Client: The target is bacteriophage lambda head decoration protein D, from Alphaproteobacteria: MAIQYGLQMGRLRNTAPVDLPMAGDVHGRVRCFNEKVTLAAQPTSDIIEVARLPKGARVLYGLLASTVSLGSATLAVGIAGTPAKYRAAATFTAVDTPTLFGPAANIGEPLANEEIVILTPAAAALPASGTLRVLIFYTLD

The starting design is an 87-residue minibinder: SNPYAGLSPKEQPRRKEHERLLGQALVLLGQIDMLLNLFLADRSDMEAKRGIRRNLRRMSAVVDEIKDEDIAEVFRLWMNMVRSKIQ

In silico complex, binder last:
């Protein structure tokens, strides 16, 4: 029986952002594209454009925050053709609790092309009211 | 839209300072997140709790200098969540 439950329980639960950039991985100055989305019962047939990332940007990660639970709706963050590039479709029920998302494996790879970042709701329409905030942090050398 | 696009030469030092502040805030966020996970795994770890409090003060000072209020507000919400979890 392994009694490494303090530190190793945290690692085993995978609740630490072990897949996210650590302090040493941020090499340049950080820029942020931020957007407020007014929740208005957007249907699953919609996409919501939330950021424009320039060619050459190196995406670090983002933060999602909402004033209301998104309920049973799932939300993916990505681009046209790859709507889950930055966040796999998943519910987001935390209220006023900014939550990290982002591609751990591709941190620091510069974008080959400019991107329009989109939100893709699925499973249910978004709530009829509230504010969803999306922040995308990146560097640009 | 990109808040840094089209800045004049006079505005470039402010852009660089803002980018530095964002980097500092993200470094502190990562350090606090790591300490928070240690504390939530062992709530008797008073060194982790004290480290979180110290780094929250540092982060607050950095965030107070961020001029983009929308970004600053998200960081403050995050810090409040951390404060709630360590009580």
């Amino acid at each position: 029986m392994a009694i490494q439950y303090g530190l190793q329980m945290g690692r085993l639960r995978n609740t630490a952002p072990v897949d996210l950039p650590m302090a040493g991985d941020v090499h340049g100055r950080v820029r942020c594209f931020n957007e407020k989305v007014t929740l208005a019962a957007q249907p699953t047939s919609d996409i919501i454009e939330v950021a424009r990332l320039p060619k050459g940007a190196r995406v670090l990660y983002g933060l999602l925050a909402s004033t209301v639970s998104l309920g049973s709706a799932t939300l993916a963050v990505g681009i046209a053709g790859t709507p889950a590039k930055y966040r796999a479709a998943a519910t987001f029920t935390a209220v006023d609790t900014p939550t990290l998302f982002g591609p751990a494996a591709n941190i620091g790879e510069p974008l080959a092309n400019e991107e329009i970042v989109i939100l893709t709701p699925a499973a249910a329409a978004l709530p009829a009211s509230g504010t969803l905030r999306v922040l995308i942090f990146y560097t640009l050398d | 839209s990109n808040p840094y696009a089209g800045l004049s030469p006079k505005e470039q030092p402010r852009r660089k300072e803002h980018e530095r502040l964002l980097g500092q805030a993200l470094v502190l966020l990562g350090q606090i997140d790591m300490l928070l996970n240690l504390f939530l795994a062992d709530r008797s770890d008073m060194e982790a709790k004290r480290g979180i409090r110290r780094n929250l003060r540092r982060m607050s000072a950095v965030v107070d200098e961020i001029k983009d209020e929308d970004i600053a507000e998200v960081f403050r919400l995050w810090m409040n969540m951390v404060r709630s979890k360590i009580q």

How does it sit?

Consultant: Every structure and effect here is a model's prediction, plausible but untested. The binder lays helices 1 and 3 across the target's strands and neighboring loops. On helix 1, Glu19 makes a salt bridge with target Arg31 and a backbone-to-backbone hydrogen bond with target Val30, which the binder's Leu22 and Leu26 also touch. On helix 3, Ile71, Val74, Phe75, Leu77 and Trp78 cover a largely nonpolar patch including target Pro98, Leu135 and Phe137. Binder Asp70 and Glu73 pair with target Lys36 and Arg133, respectively.

Client: What does D70Q do to the binder?

Consultant: It is predicted to weaken binding. Glutamine lacks the charge that pairs this helix 3 position with target Lys36, so that salt bridge probably matters. The mutant has no reliable pose from which to read new contacts, and the start remains the working design.

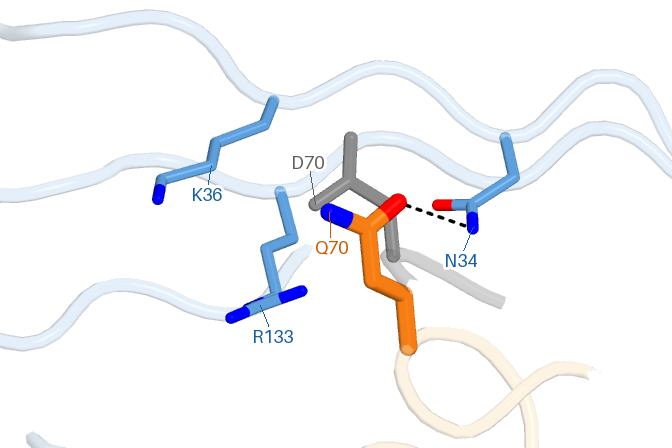
D70Q near target Asn34, Lys36 and Arg133, with the old side chain gray, the new one orange and target residues blue. Throughout, dashed lines are the polar contacts of just the one model drawn; the discussion ignores those that don't recur across predictions.

Client: And S1R?

Consultant: The change is predicted to be neutral and is not kept. The pose shifts, but neither serine nor arginine at the binder's N-terminus holds a lasting target contact.

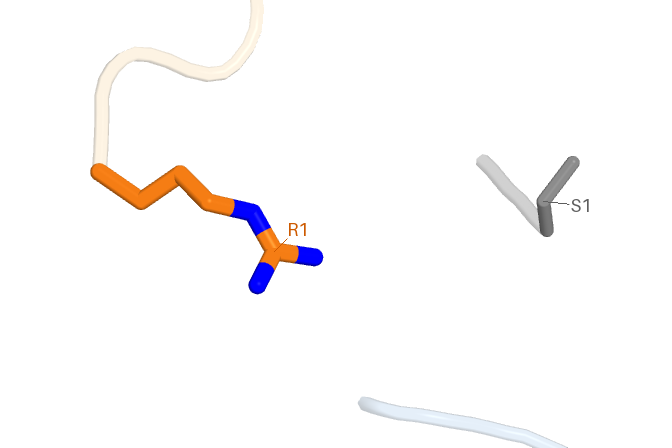
S1R, with the old binder laid onto the new pose and no target residue close enough to draw.

Client: What about D33N?

Consultant: It is strongly favored by the calculation and joins the working design. On helix 1, Asp33 only grazes target Ala16 and Pro17, while Asn33, in a shifted pose, brushes target Leu100. Shedding a charge near nonpolar surface may help, though such faint contacts hardly explain so large a gain.

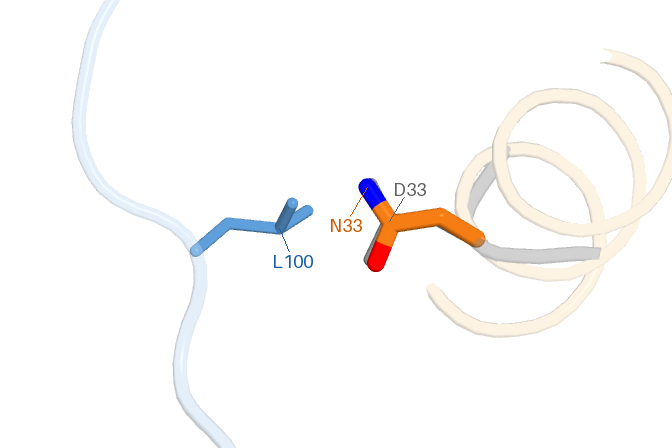
D33N beside target Leu100, with the old binder laid onto the new pose.

Client: How does L22S+L26I+V27I fare?

Consultant: This mutant underperforms badly in silico and is set aside. On helix 1, Leu22 rests against target Val30 and Arg31, contacts that the small, polar serine gives up. Ile26 keeps target Val30 and Phe137 and adds Tyr61, while binder position 27 has no stable partner before or after. Binder Glu19 also loses its backbone hydrogen bond. Lost packing at position 22 is a plausible cause, but the three changes cannot be separated.

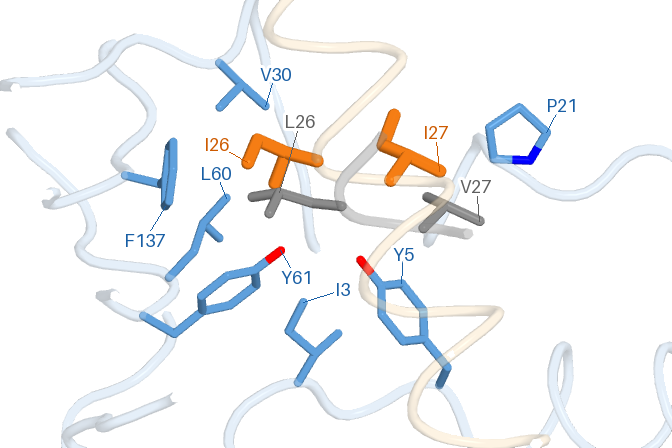
L26I and V27I, with target residues including Val30, Tyr61 and Phe137.

Client: What happens with G23F?

Consultant: It is expected to reduce affinity, so glycine stays. Gly23 on helix 1 lightly contacts target Gly28 and Val30, whereas phenylalanine presses against target Met22 and Val30. The binder moves and gains contacts with target Tyr61. Those gains do not explain the decline; perhaps the ring forces a poorer overall fit.

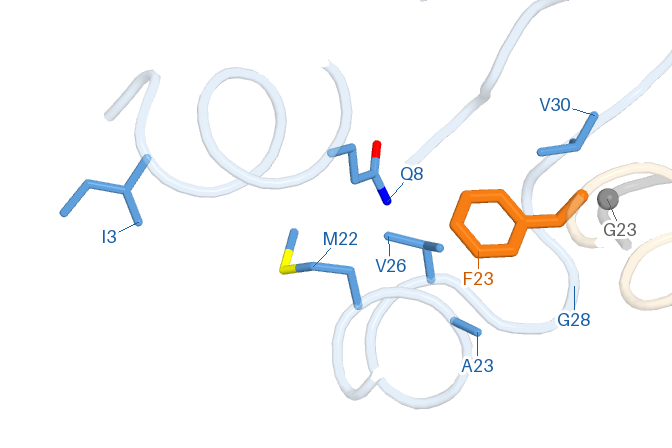
G23F among target residues including Met22, Gly28 and Val30.

Client: And E65Q?

Consultant: The calculation is indifferent, and the working design stands. This position lies on helix 2, where neither side chain engages the target consistently.

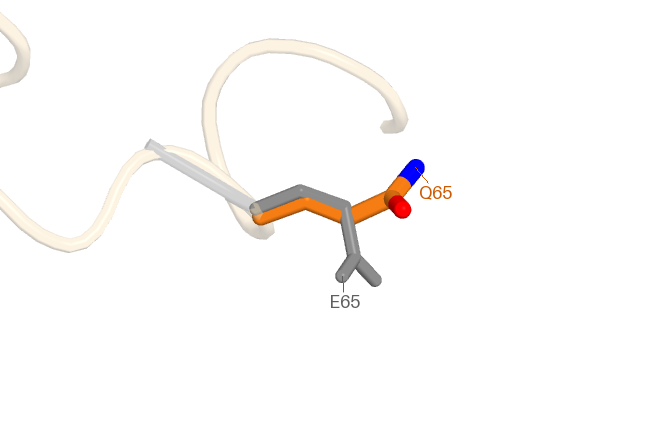
E65Q, with the old binder overlaid on the new pose and no target residue within drawing range.

Client: What comes of P3Y+Q31E+M34Q?

Consultant: Together they are predicted to strengthen binding, and all three are carried forward. In the binder's opening loop, position 3 loses a backbone hydrogen bond to target Arg31. On helix 1, position 31 trades a glancing contact with target Met9 for one with Ala23, and Gln34 settles against target Met22, where methionine had no regular partner. Binder Arg20 also reaches target Arg29. The added packing may outweigh the lost bond, but no single change can take the credit.

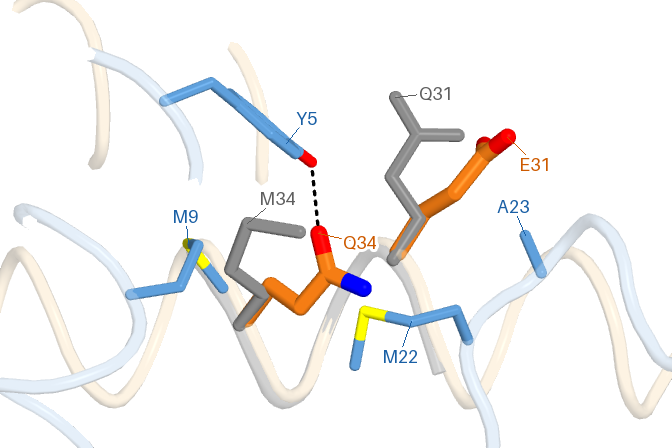
M34Q and Q31E near target Tyr5, Met9, Met22 and Ala23, with the old binder laid onto the new pose.

Client: What about Y3D on top of that?

Consultant: Expected affinity is about the same, so tyrosine stays. Neither residue holds onto the target from this loop, and a new hydrogen bond from binder Tyr4 to target Arg29 brings no evident benefit.

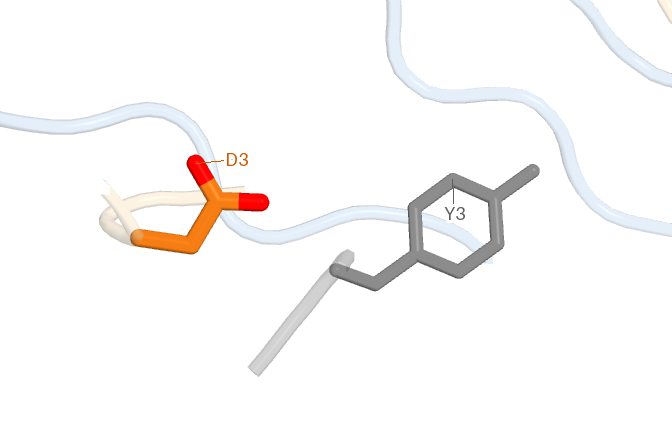
Y3D, with the old binder overlaid on the new pose and no target residue near enough to show.

Client: How does E19V+L26V+L29Y do?

Consultant: It is heavily disfavored by the calculation and is dropped. In the working design, Glu19 forms salt bridges with target Arg29 and Arg31, Leu26 lies against target Val30, Tyr61 and Phe137, and Leu29 meets target Tyr61 and Leu100. The mutant cannot be placed with confidence. Valine cannot replace the salt bridges, a plausible cost, though none of these helix 1 changes is isolated here.

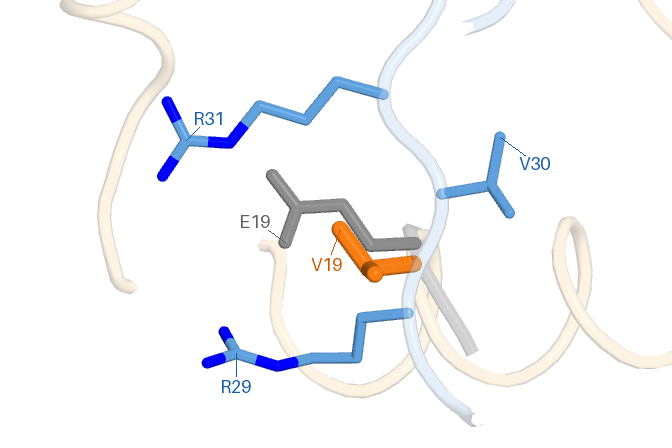
E19V near target Arg29, Val30 and Arg31, with the mutant laid onto the earlier design's pose.

Client: And L38V?

Consultant: It is predicted to be neutral and is left out. Leu38 on helix 1 has no persistent contact in the working design, and valine merely skims target Arg11, suggesting a peripheral position.

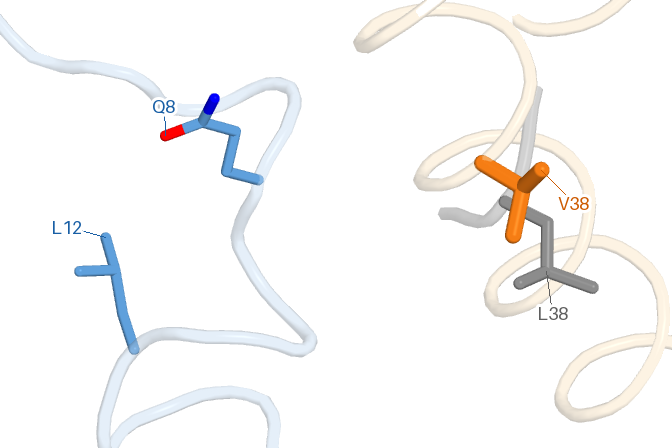
L38V near target Gln8 and Leu12.

Client: What does L22W do?

Consultant: It is expected to reduce affinity sharply, so leucine stays. Leu22 sits against target Val30, and tryptophan extends to target Arg31 and Cys32 as well. However, the binder shifts, and its Glu19 loses both the salt bridge to target Arg29 and the backbone bond to Val30. The bulky ring seems to gain contact at the expense of its neighbor's polar interactions.

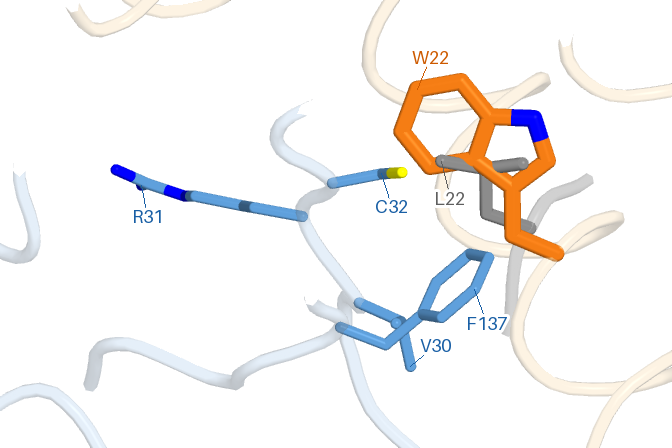
L22W beside target Val30, Arg31, Cys32 and Phe137.

Client: What about Y3F+E19K+F75N?

Consultant: The combination is predicted to be highly deleterious and is not adopted. No trustworthy pose emerges. Binder Tyr3 has no stable contact to lose, but Lys19 puts a positive charge where glutamate paired with target Arg29 and Arg31, and Asn75 removes the helix 3 ring that lay against target Phe137. Either could account for the loss.

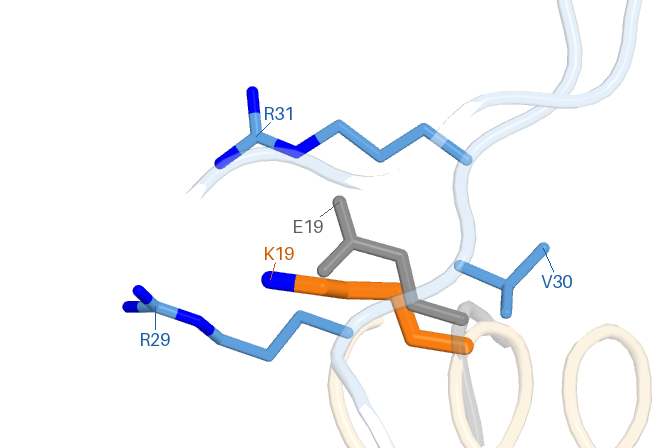
E19K beside target Arg29, Val30 and Arg31.

Client: How does L22R compare?

Consultant: It underperforms by a wide margin in silico, leaving the working design as it is. Leucine's packing against target Val30 gives way to a hydrogen bond from arginine to that residue's backbone. Binder Arg20 and Leu77 also lose touch with target Arg29 and Asp96, respectively. A hydrogen bond apparently cannot substitute for leucine's nonpolar fit.

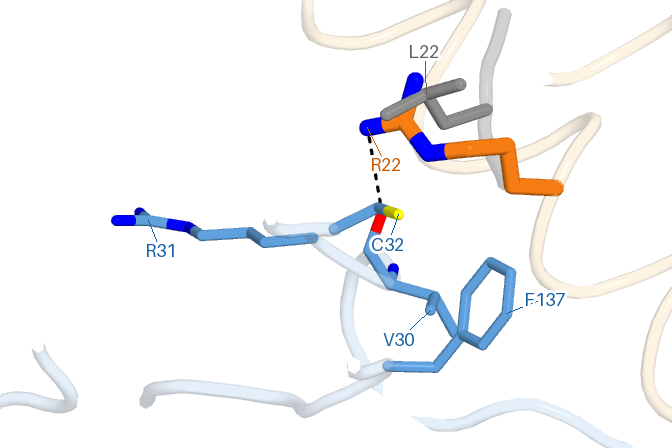
L22R beside target Val30, Arg31, Cys32 and Phe137.

Client: And R15M+L22V+D68E?

Consultant: The calculation strongly disfavors this mutant, and it is discarded. Beforehand, Arg15 on helix 1 has no lasting contact, the binder's loop residue Asp68 just grazes target Asn34, and Leu22 rests on target Val30. Afterward, the pose is too uncertain to read. Valine may be too short, which fits the other results at position 22, but its companions could contribute.

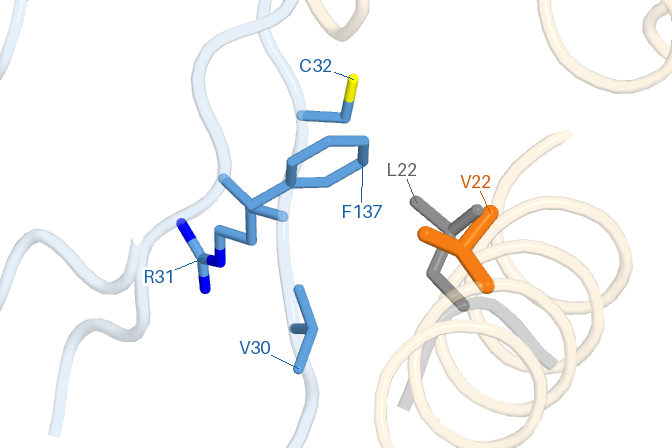
L22V beside target Val30, Arg31, Cys32 and Phe137.

Client: What happens with L77Y?

Consultant: It is predicted to weaken binding greatly, so it is not kept. Leu77 on helix 3 nestles against the target loop at Asp96 and Pro98. Tyrosine's larger, rigid ring may not fit there, although the mutant gives no dependable pose to confirm that.

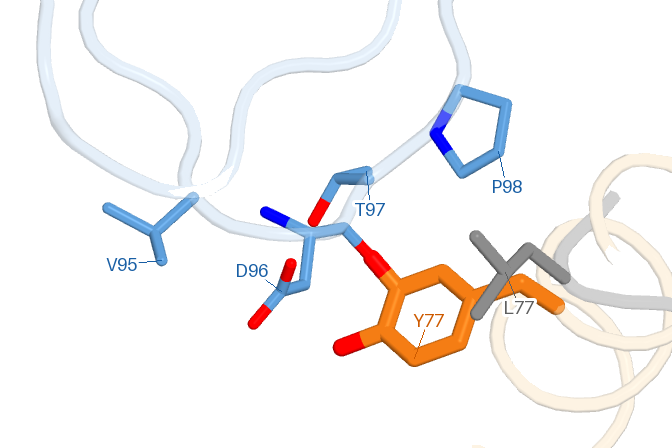
L77Y near target Val95, Asp96, Thr97 and Pro98.

Client: What about L26V?

Consultant: This change is expected to enhance affinity and enters the working design. Leu26 contacts target Val30, Tyr61 and Phe137. Valine lets go of Val30, keeps both aromatic partners and hydrogen-bonds through its backbone to Tyr61, while binder Val74 gains packing against target Arg133. The shorter side chain may let the helices seat better. The decline with E19V+L26V+L29Y therefore probably comes from the other two changes or from the combination.

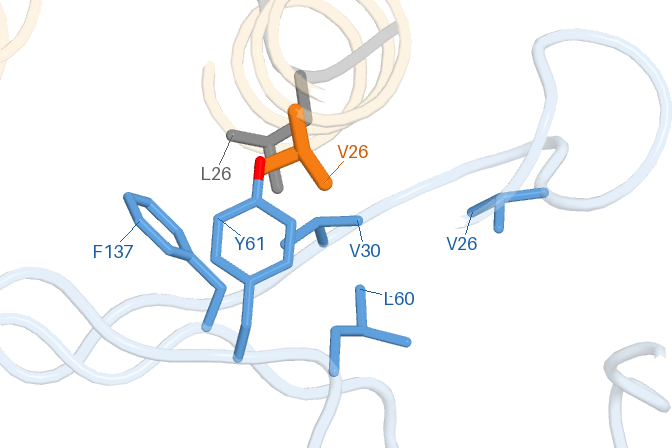
L26V among target Val26, Val30, Leu60, Tyr61 and Phe137.

Client: Which design comes out best overall?

Consultant: The one carrying P3Y+L26V+Q31E+D33N+M34Q, which far outperforms the start in silico and has a confidently predicted interface: SNYYAGLSPKEQPRRKEHERLLGQAVVLLGEINQLLNLFLADRSDMEAKRGIRRNLRRMSAVVDEIKDEDIAEVFRLWMNMVRSKIQ

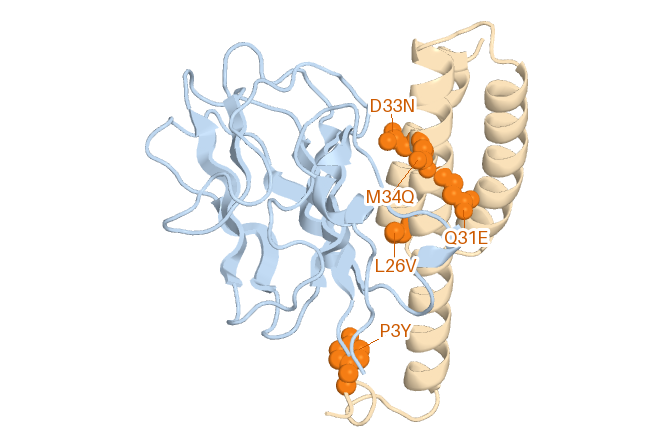
The whole final complex, target pale blue and binder pale orange, with side chains that differ from the start as orange spheres.

Client: So what does this target want from a binder?

Consultant: The predictions favor closely fitted nonpolar side chains bordered by acidic ones. Binder Glu19 pairs with target Arg29 and Arg31 and bonds to the Val30 backbone, while binder Asp70 and Glu73 meet target Lys36 and Arg133. Along helix 1, the preferences are leucine at 22 against target Val30, glycine over phenylalanine at 23, and valine at 26 against target Tyr61 and Phe137. At 33, neutral asparagine is much preferred to aspartate and ends up against target Leu20 and Leu100. Helix 3 supplies hydrophobic cover through Ile71, Val74, Phe75, Leu77 and Trp78, though only Leu77 is varied alone.

The calculation disfavors removing the charge at 70, placing aromatic bulk at 22, 23 or 77, and every mutant that replaces Glu19 or Leu22. Single changes at binder positions 1, 3, 38 and 65 make little predicted difference.